Side-chain swaps in a nanobody against an S30EA ribosomal protein

The target is the sigma 54 modulation protein / S30EA ribosomal protein from an unclassified Candidatus Accumulibacter.

Target sequence: MRMKIQIQIQVISLPRAAALRRHASAQIKAALLRFPDIVESVSVQLSDITGPDRGGVDKLCRTVIRFRHSALWLIEELGSDMHQVIDRAANRVQECVSRQASCRPT

Starting nanobody, numbered sequentially rather than by an antibody scheme: QVQLQESGGGLVQPGGSLRLSCAASGSIGRIYYNGWYRQTPGNQRELVATILADGRTAYADSLKGRFTISRENAENTVYLQMNSLKPEDTAIYYCKYETITGFAFLKDYWGQGTQVTVSS

Predicted complex (target, then binder):
């Protein structure tokens, strides 16, 4: 029986939440594709930490990876464009998962 | 089952300084995100400062340069140093901790608040 990876994406006070959720989900799924058996869950929180009229570098993506052996990894990306922030976070997720997987076959 | 206690508030004259503290207690997992928020009557809570797990900080632009957030991990305590205080900084200040419980759920904890009053 195949183990499912639970992916949860929360968008907090951002416009176009459905589009952001879809983009983040696609990027996270792609990041996990090559190593589906070692990750139990991924939780993503997307937020604007200073509010819409404040400007600056204020888009935050927090990603928590739970591996099946109970290790937890927190990845935080901060920037001015939420799509770019999501993409950087997904790249770091892929790197994190790849490093964890490469330590296992001995 | 995390409790947060803010302290360090009070009455101060314009141009003065205060240092707020927020100590976490109770049975907790890991705390990854710390922030300070403030609220005036009739308004929403607004971000003042945040410190990320890797130590990067972010501030509301109007407060940049006057306030500094820091964290002491060994004591589960986050600080807000507030300098050059102005009457518009008068508010209830809240700390926020975010932690992971169960299956990687992000859980927010809020303090009870500490009053800061800046008046001549």
């Amino acid at each position: 029986m195949r183990m499912k990876i639970q992916i949860q994406i929360q968008v907090i006070s951002l416009p176009r939440a459905a589009a952001l959720r879809r983009h983040a989900s696609a990027q996270i799924k792609a990041a996990l594709l090559r190593f589906p058996d070692i990750v139990e869950s991924v939780s993503v929180q997307l937020s604007d930490i200073t509010g819409p009229d404040r400007g600056g570098v204020d888009k935050l993506c927090r990603t928590v990876i739970r591996f099946r052996h109970s290790a937890l990894w927190l990845i935080e990306e901060l920037g001015s464009d939420m799509h770019q922030v999501i993409d950087r976070a997904a790249n770091r997720v892929q790197e994190c998962v790849s490093r964890q997987a490469s330590c296992r076959p001995t | 089952q995390v409790q947060l206690q803010e302290s360090g508030g009070g009455l101060v004259q314009p141009g003065g300084s205060l240092r707020l503290s927020c100590a976490a207690s109770g049975s907790i997992g890991r705390i990854y995100y710390n922030g300070w928020y403030r609220q005036t009557p009739g308004n929403q809570r607004e971000l003042v400062a945040t410190i990320l797990a890797d130590g990067r900080t972010a501030y509301a632009d109007s407060l940049k340069g006057r306030f500094t957030i820091s964290r002491e991990n060994a004591e589960n305590t986050v600080y807000l140093q507030m300098n050059s205080l102005k009457p518009e900084d008068t508010a209830i200040y809240y700390c926020k901790y975010e932690t992971i419980t169960g299956f990687a759920f992000l859980k927010d904890y809020w303090g009870q608040g500490t009053q800061v009053t800046v008046s001549s």

The structures here are computed, and every effect on binding comes from a calculated interface score rather than an experiment.

The first round makes Y32N and Y33D in the nanobody's CDR1, where Y32 rests against target L74 and Y33 against target R62. The pair is predicted to impair binding. The variant has no reliable docked position, so its contacts can't be read. Losing two rings plausibly removes useful packing, even though aspartate could in principle pair with arginine. The starting design remains the template, the best so far and the base for further swaps.

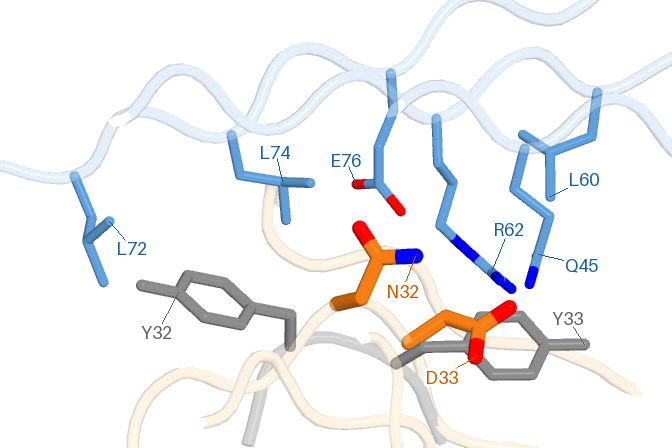
Y32N and Y33D laid onto the template's pose near target R62 and L74, with old side chains gray, new ones orange and target residues blue. Here and below, any dashes link polar atoms that lie close in one sampled model; some don't hold up in repeat predictions, and the text doesn't count them.

Round two tries D54Y and R56L in CDR2. D54 lies near the similarly charged target E76, while R56 hydrogen-bonds to that glutamate's backbone and sits near target R92. This variant is a poorer predicted binder, again with an uncertain placement. Removing like-charge neighbors may not make up for losing the hydrogen bond.

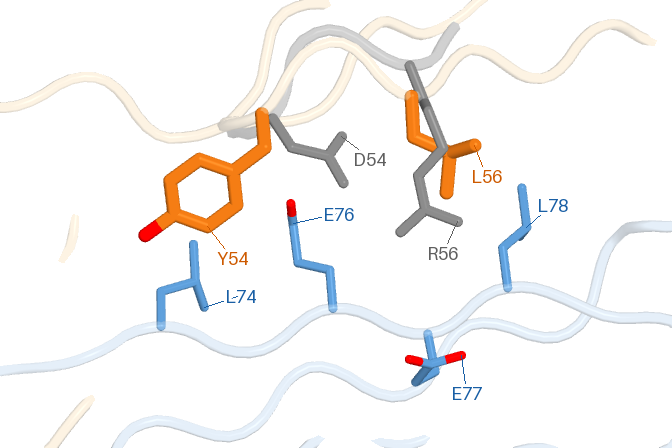
D54Y and R56L beside target L74, E76, E77 and L78.

Next come Y32M and F103D. Y32 leans on target L74, and F103, in CDR3, only grazes target E40, S43 and R66. The variant comes out behind in the prediction. It finds no trustworthy pose, leaving the cause unclear.

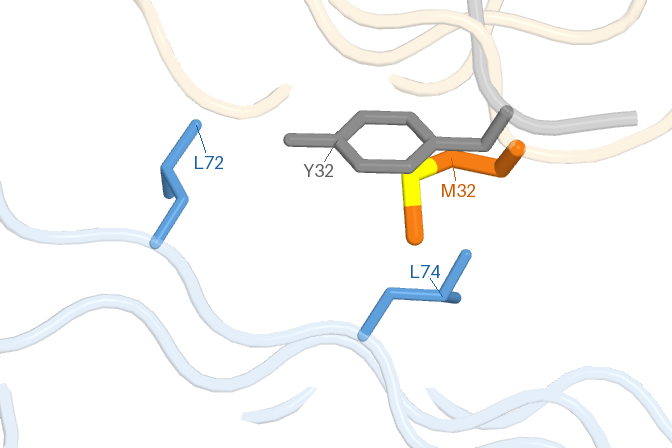
Y32M laid onto the template's pose near target L72 and L74.

Round four combines I31L in CDR1 with L106F in CDR3. I31 has no consistent partner, and L106 touches target Q45. Together the swaps are predicted to improve binding, and both enter the template. L31 reaches target L72 and L74, while F106 spreads across target Q45, R62 and V64. Both seem to cover more of the target's strands, so neither gets sole credit.

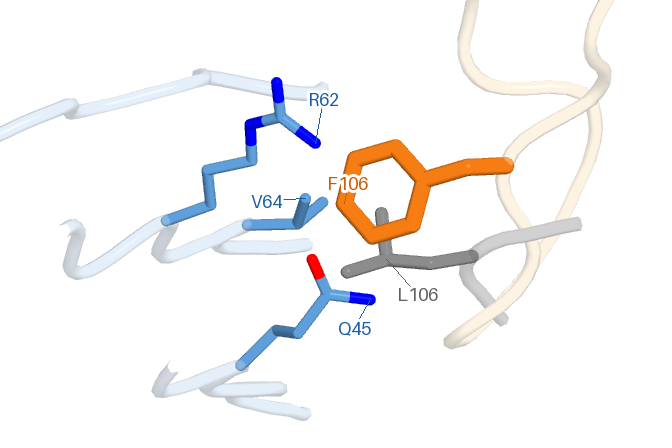
L106F with target Q45, R62 and V64.

A58V changes a CDR2 alanine that just brushes target I49, V57 and L78. The result is expected to be a stronger binder and becomes the template. Valine settles against target I49 and L78, its two extra carbons probably filling a small hydrophobic gap.

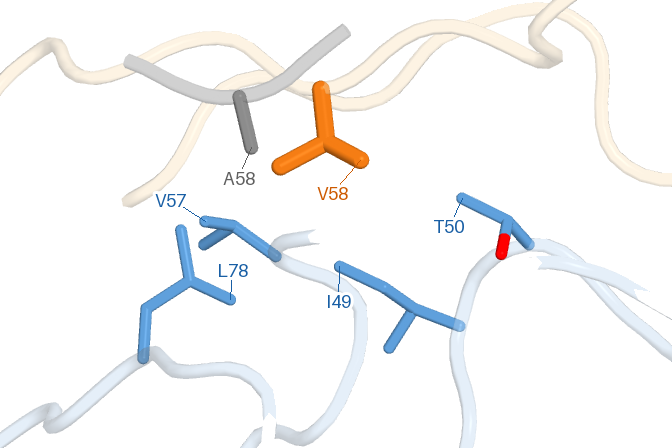
A58V among target I49, T50, V57 and L78.

Round six pairs Y32N with I100S. In this template Y32 has no lasting contact, while I100, in CDR3, sits on target V64. The variant is inferior by the score. N32 has no regular partner and S100 still meets V64, so the contacts explain little. A small polar serine may simply cover that valine less well.

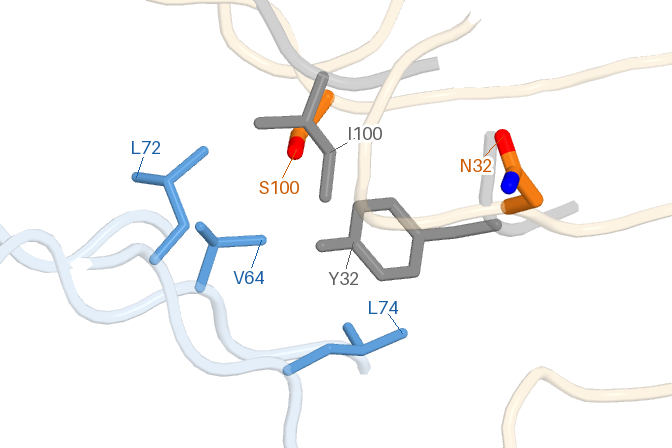
Y32N and I100S near target V64, L72 and L74.

R56L is then tested alone, replacing the arginine that bonds to the backbone of target E76 near target R92. It is predicted to impair binding severely. Leucine only skims target L78, and its side chain cannot donate a hydrogen bond. That bond appears to be worth much more than relief from the nearby positive charge.

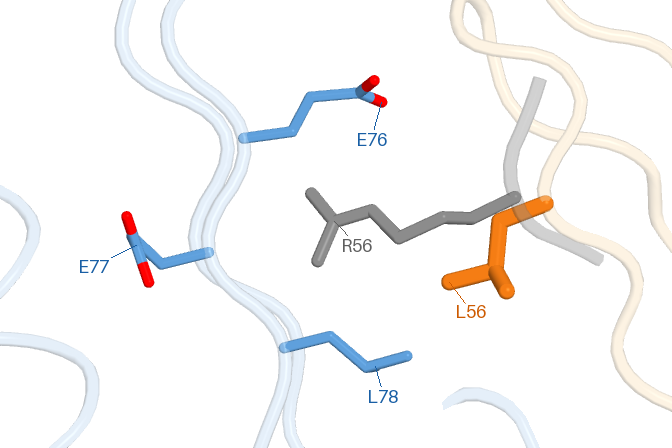
R56L beside target E76, E77 and L78.

Round eight makes R30K in CDR1 and Y59M in CDR2. R30 lies against target L72, and Y59 has no persistent contact. The prediction is essentially unchanged, so the template stays. Neither new residue holds on to the target, which suggests that the R30 contact contributes little.

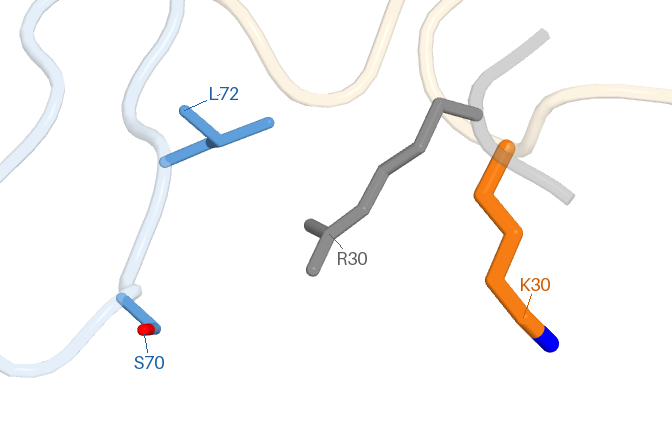
R30K near target S70 and L72.

G102R and F103L alter neighbors in CDR3. The backbone of G102 hydrogen-bonds to target R66, and F103 grazes target S41 and R66. This variant comes out ahead in the prediction, and both swaps are kept. The backbone bond disappears, R102 lightly touches target R66 and L72, and L103 just reaches R66. These contacts hardly explain the gain, though the nanobody's I100 now meets target L74, perhaps reflecting a better-seated loop.

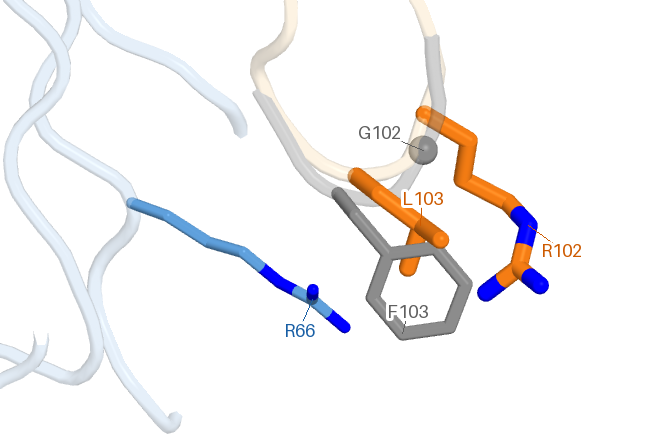
G102R and F103L next to target R66.

Round ten is Y33W, at a tyrosine that both packs against and hydrogen-bonds to target R62. The variant is a better predicted binder and takes over as the template. Tryptophan spans target R62, V64 and L74 and hydrogen-bonds to target E76. Its broad double ring likely suits this mix of aliphatic and charged side chains. Nearby contacts shift too: the nanobody's L31 gains target V64, its E98 bonds to target Q45 and its T101 backbone to target R66, while its I100 leaves target L74.

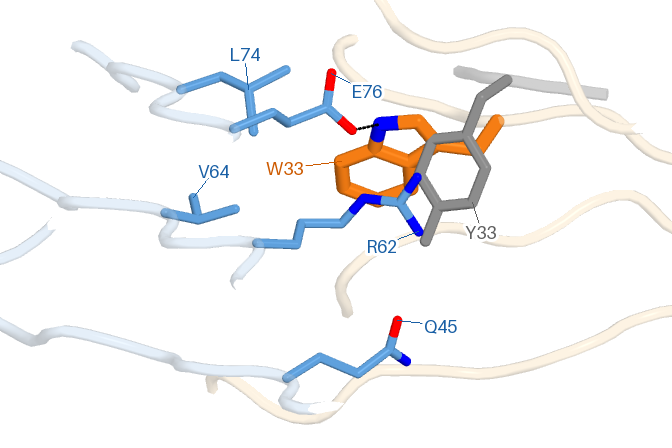
Y33W with target Q45, R62, V64, L74 and E76.

L52M and I100V follow. L52, in CDR2, rests on target L60 and E76, and I100 on target V64. The pair is superior by the score and is carried forward. M52 trades L60 for target L78 while keeping E76, and V100 only brushes target V64 and L72. The nanobody's D54 gains a backbone hydrogen bond with target E76, and its A104 settles onto target V64. Flexible methionine may let CDR2 fit more closely, though the swaps are not tested separately. The new hydrogen bonds from W33 and E98 vanish, so they seem dispensable.

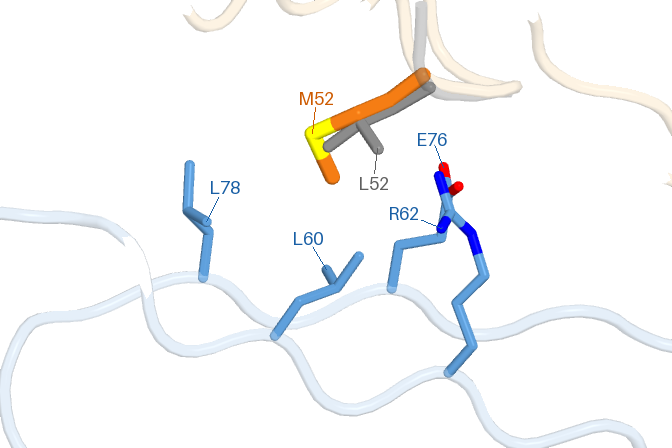
L52M among target L60, R62, E76 and L78.

Round twelve tries W33F, where tryptophan now covers target R62 and L74. The variant is expected to be a much weaker binder. Phenylalanine touches both and adds target E76, and the nanobody's E98 forms a salt bridge with R62, but its L31 loses L74. The contacts alone don't account for so large a drop. The smaller ring may bury less surface and support CDR1 less well.

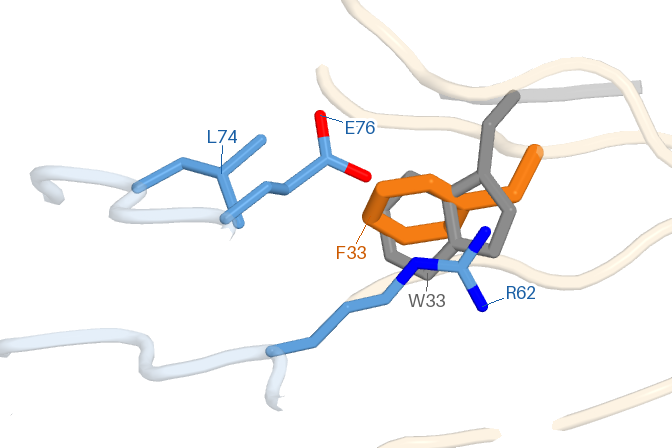
W33F with target R62, L74 and E76.

Y59E replaces a tyrosine that now makes glancing contact with target T50. The variant is about level with the template in the prediction and is not adopted. Glutamate touches T50 just as lightly, consistent with a tolerant position at the rim.

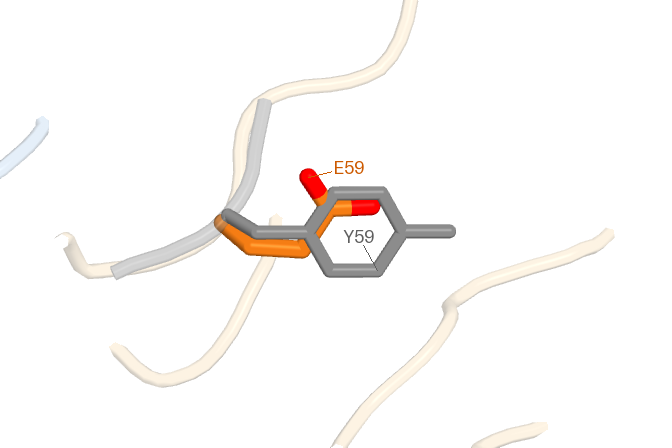
Y59E, with no target residue near enough to draw.

Round fourteen combines W33Q and F105Q. W33 covers target R62 and L74, while F105, in CDR3, lies on target Q8. The variant falls far behind in the prediction. Q33 merely skims target L60 and R62, and Q105 has no stable partner. Losing both aromatic surfaces is the likely cause, and a returning salt bridge from the nanobody's E98 to target R62 again fails to compensate.

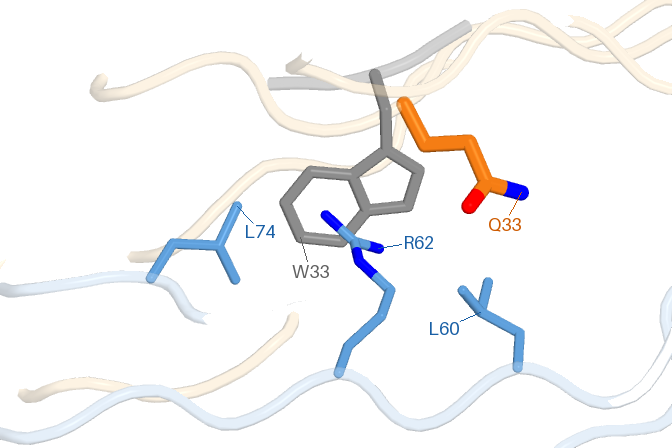
W33Q near target L60, R62 and L74.

R102N and L103W revisit two light contacts: R102 with target R66 and L72, and L103 with target S41 and R66. The result is a poorer predicted binder, so the template holds. N102 restores the backbone hydrogen bond to R66, and W103 presses against that arginine. The contacts don't explain the loss, but they suggest that engaging R66 more closely is not enough.

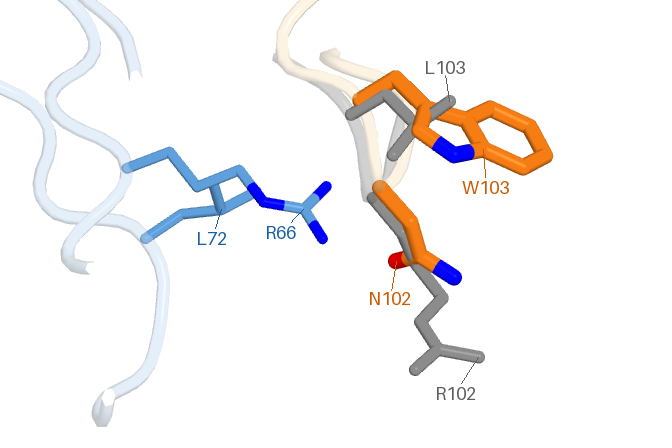
R102N and L103W beside target R66 and L72.

Round sixteen makes A53V and V58F in CDR2. A53 has a backbone hydrogen bond with target E76, and V58 nestles against target I49 and L78. The swaps are predicted to impair binding and are dropped. V53 keeps the bond and adds packing on target L74 and E76, while F58 leaves L78 to lie on target I49, T50 and D58. The nanobody's L47 loses target T50, and its D54 loses the bond with E76. The added bulk may push CDR2 out of place.

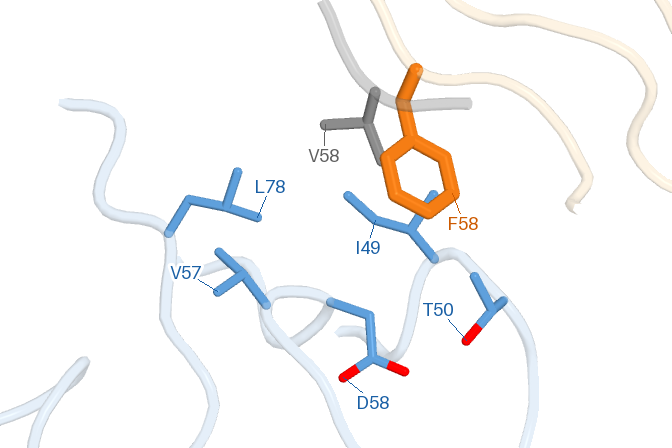
V58F among target I49, T50, V57, D58 and L78.

The best design is the template from round eleven, carrying I31L, Y33W, L52M, A58V, I100V, G102R, F103L and L106F. It is a far better predicted binder than the start, with a confidently modelled interface.

Final sequence: QVQLQESGGGLVQPGGSLRLSCAASGSIGRLYWNGWYRQTPGNQRELVATIMADGRTVYADSLKGRFTISRENAENTVYLQMNSLKPEDTAIYYCKYETVTRLAFFKDYWGQGTQVTVSS

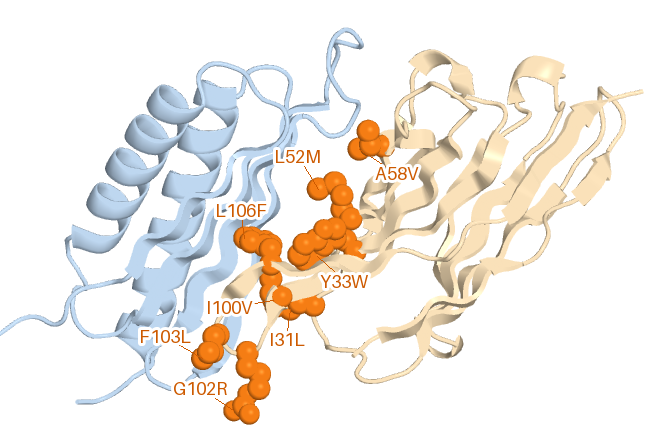
The final complex, with the target pale blue, the nanobody pale orange and side chains that differ from the start as orange spheres.

Against this target, the predictions favor aromatic and aliphatic side chains laid across its strands, held by hydrogen bonds around target E76. The clearest preferences in the nanobody are tryptophan at 33, over target R62 and L74; arginine at 56, bonding to the backbone of target E76; and valine at 58, between target I49 and L78. With support only from paired swaps, they also favor L31 on target L74, M52 on target E76 and L78, F105 on target Q8, and F106 across target S43 to Q45, R62 and V64.

The best model also uses backbone bonds from the nanobody's A53 and D54 to target E76 and from its A104 to target S43, plus an untested framework salt bridge from its E46 to target R54. Nanobody position 59 looks tolerant. The predictions argue against shrinking W33, replacing R56 with a hydrophobic residue, trading interface rings for small polar groups, or enlarging positions 53 and 58 together.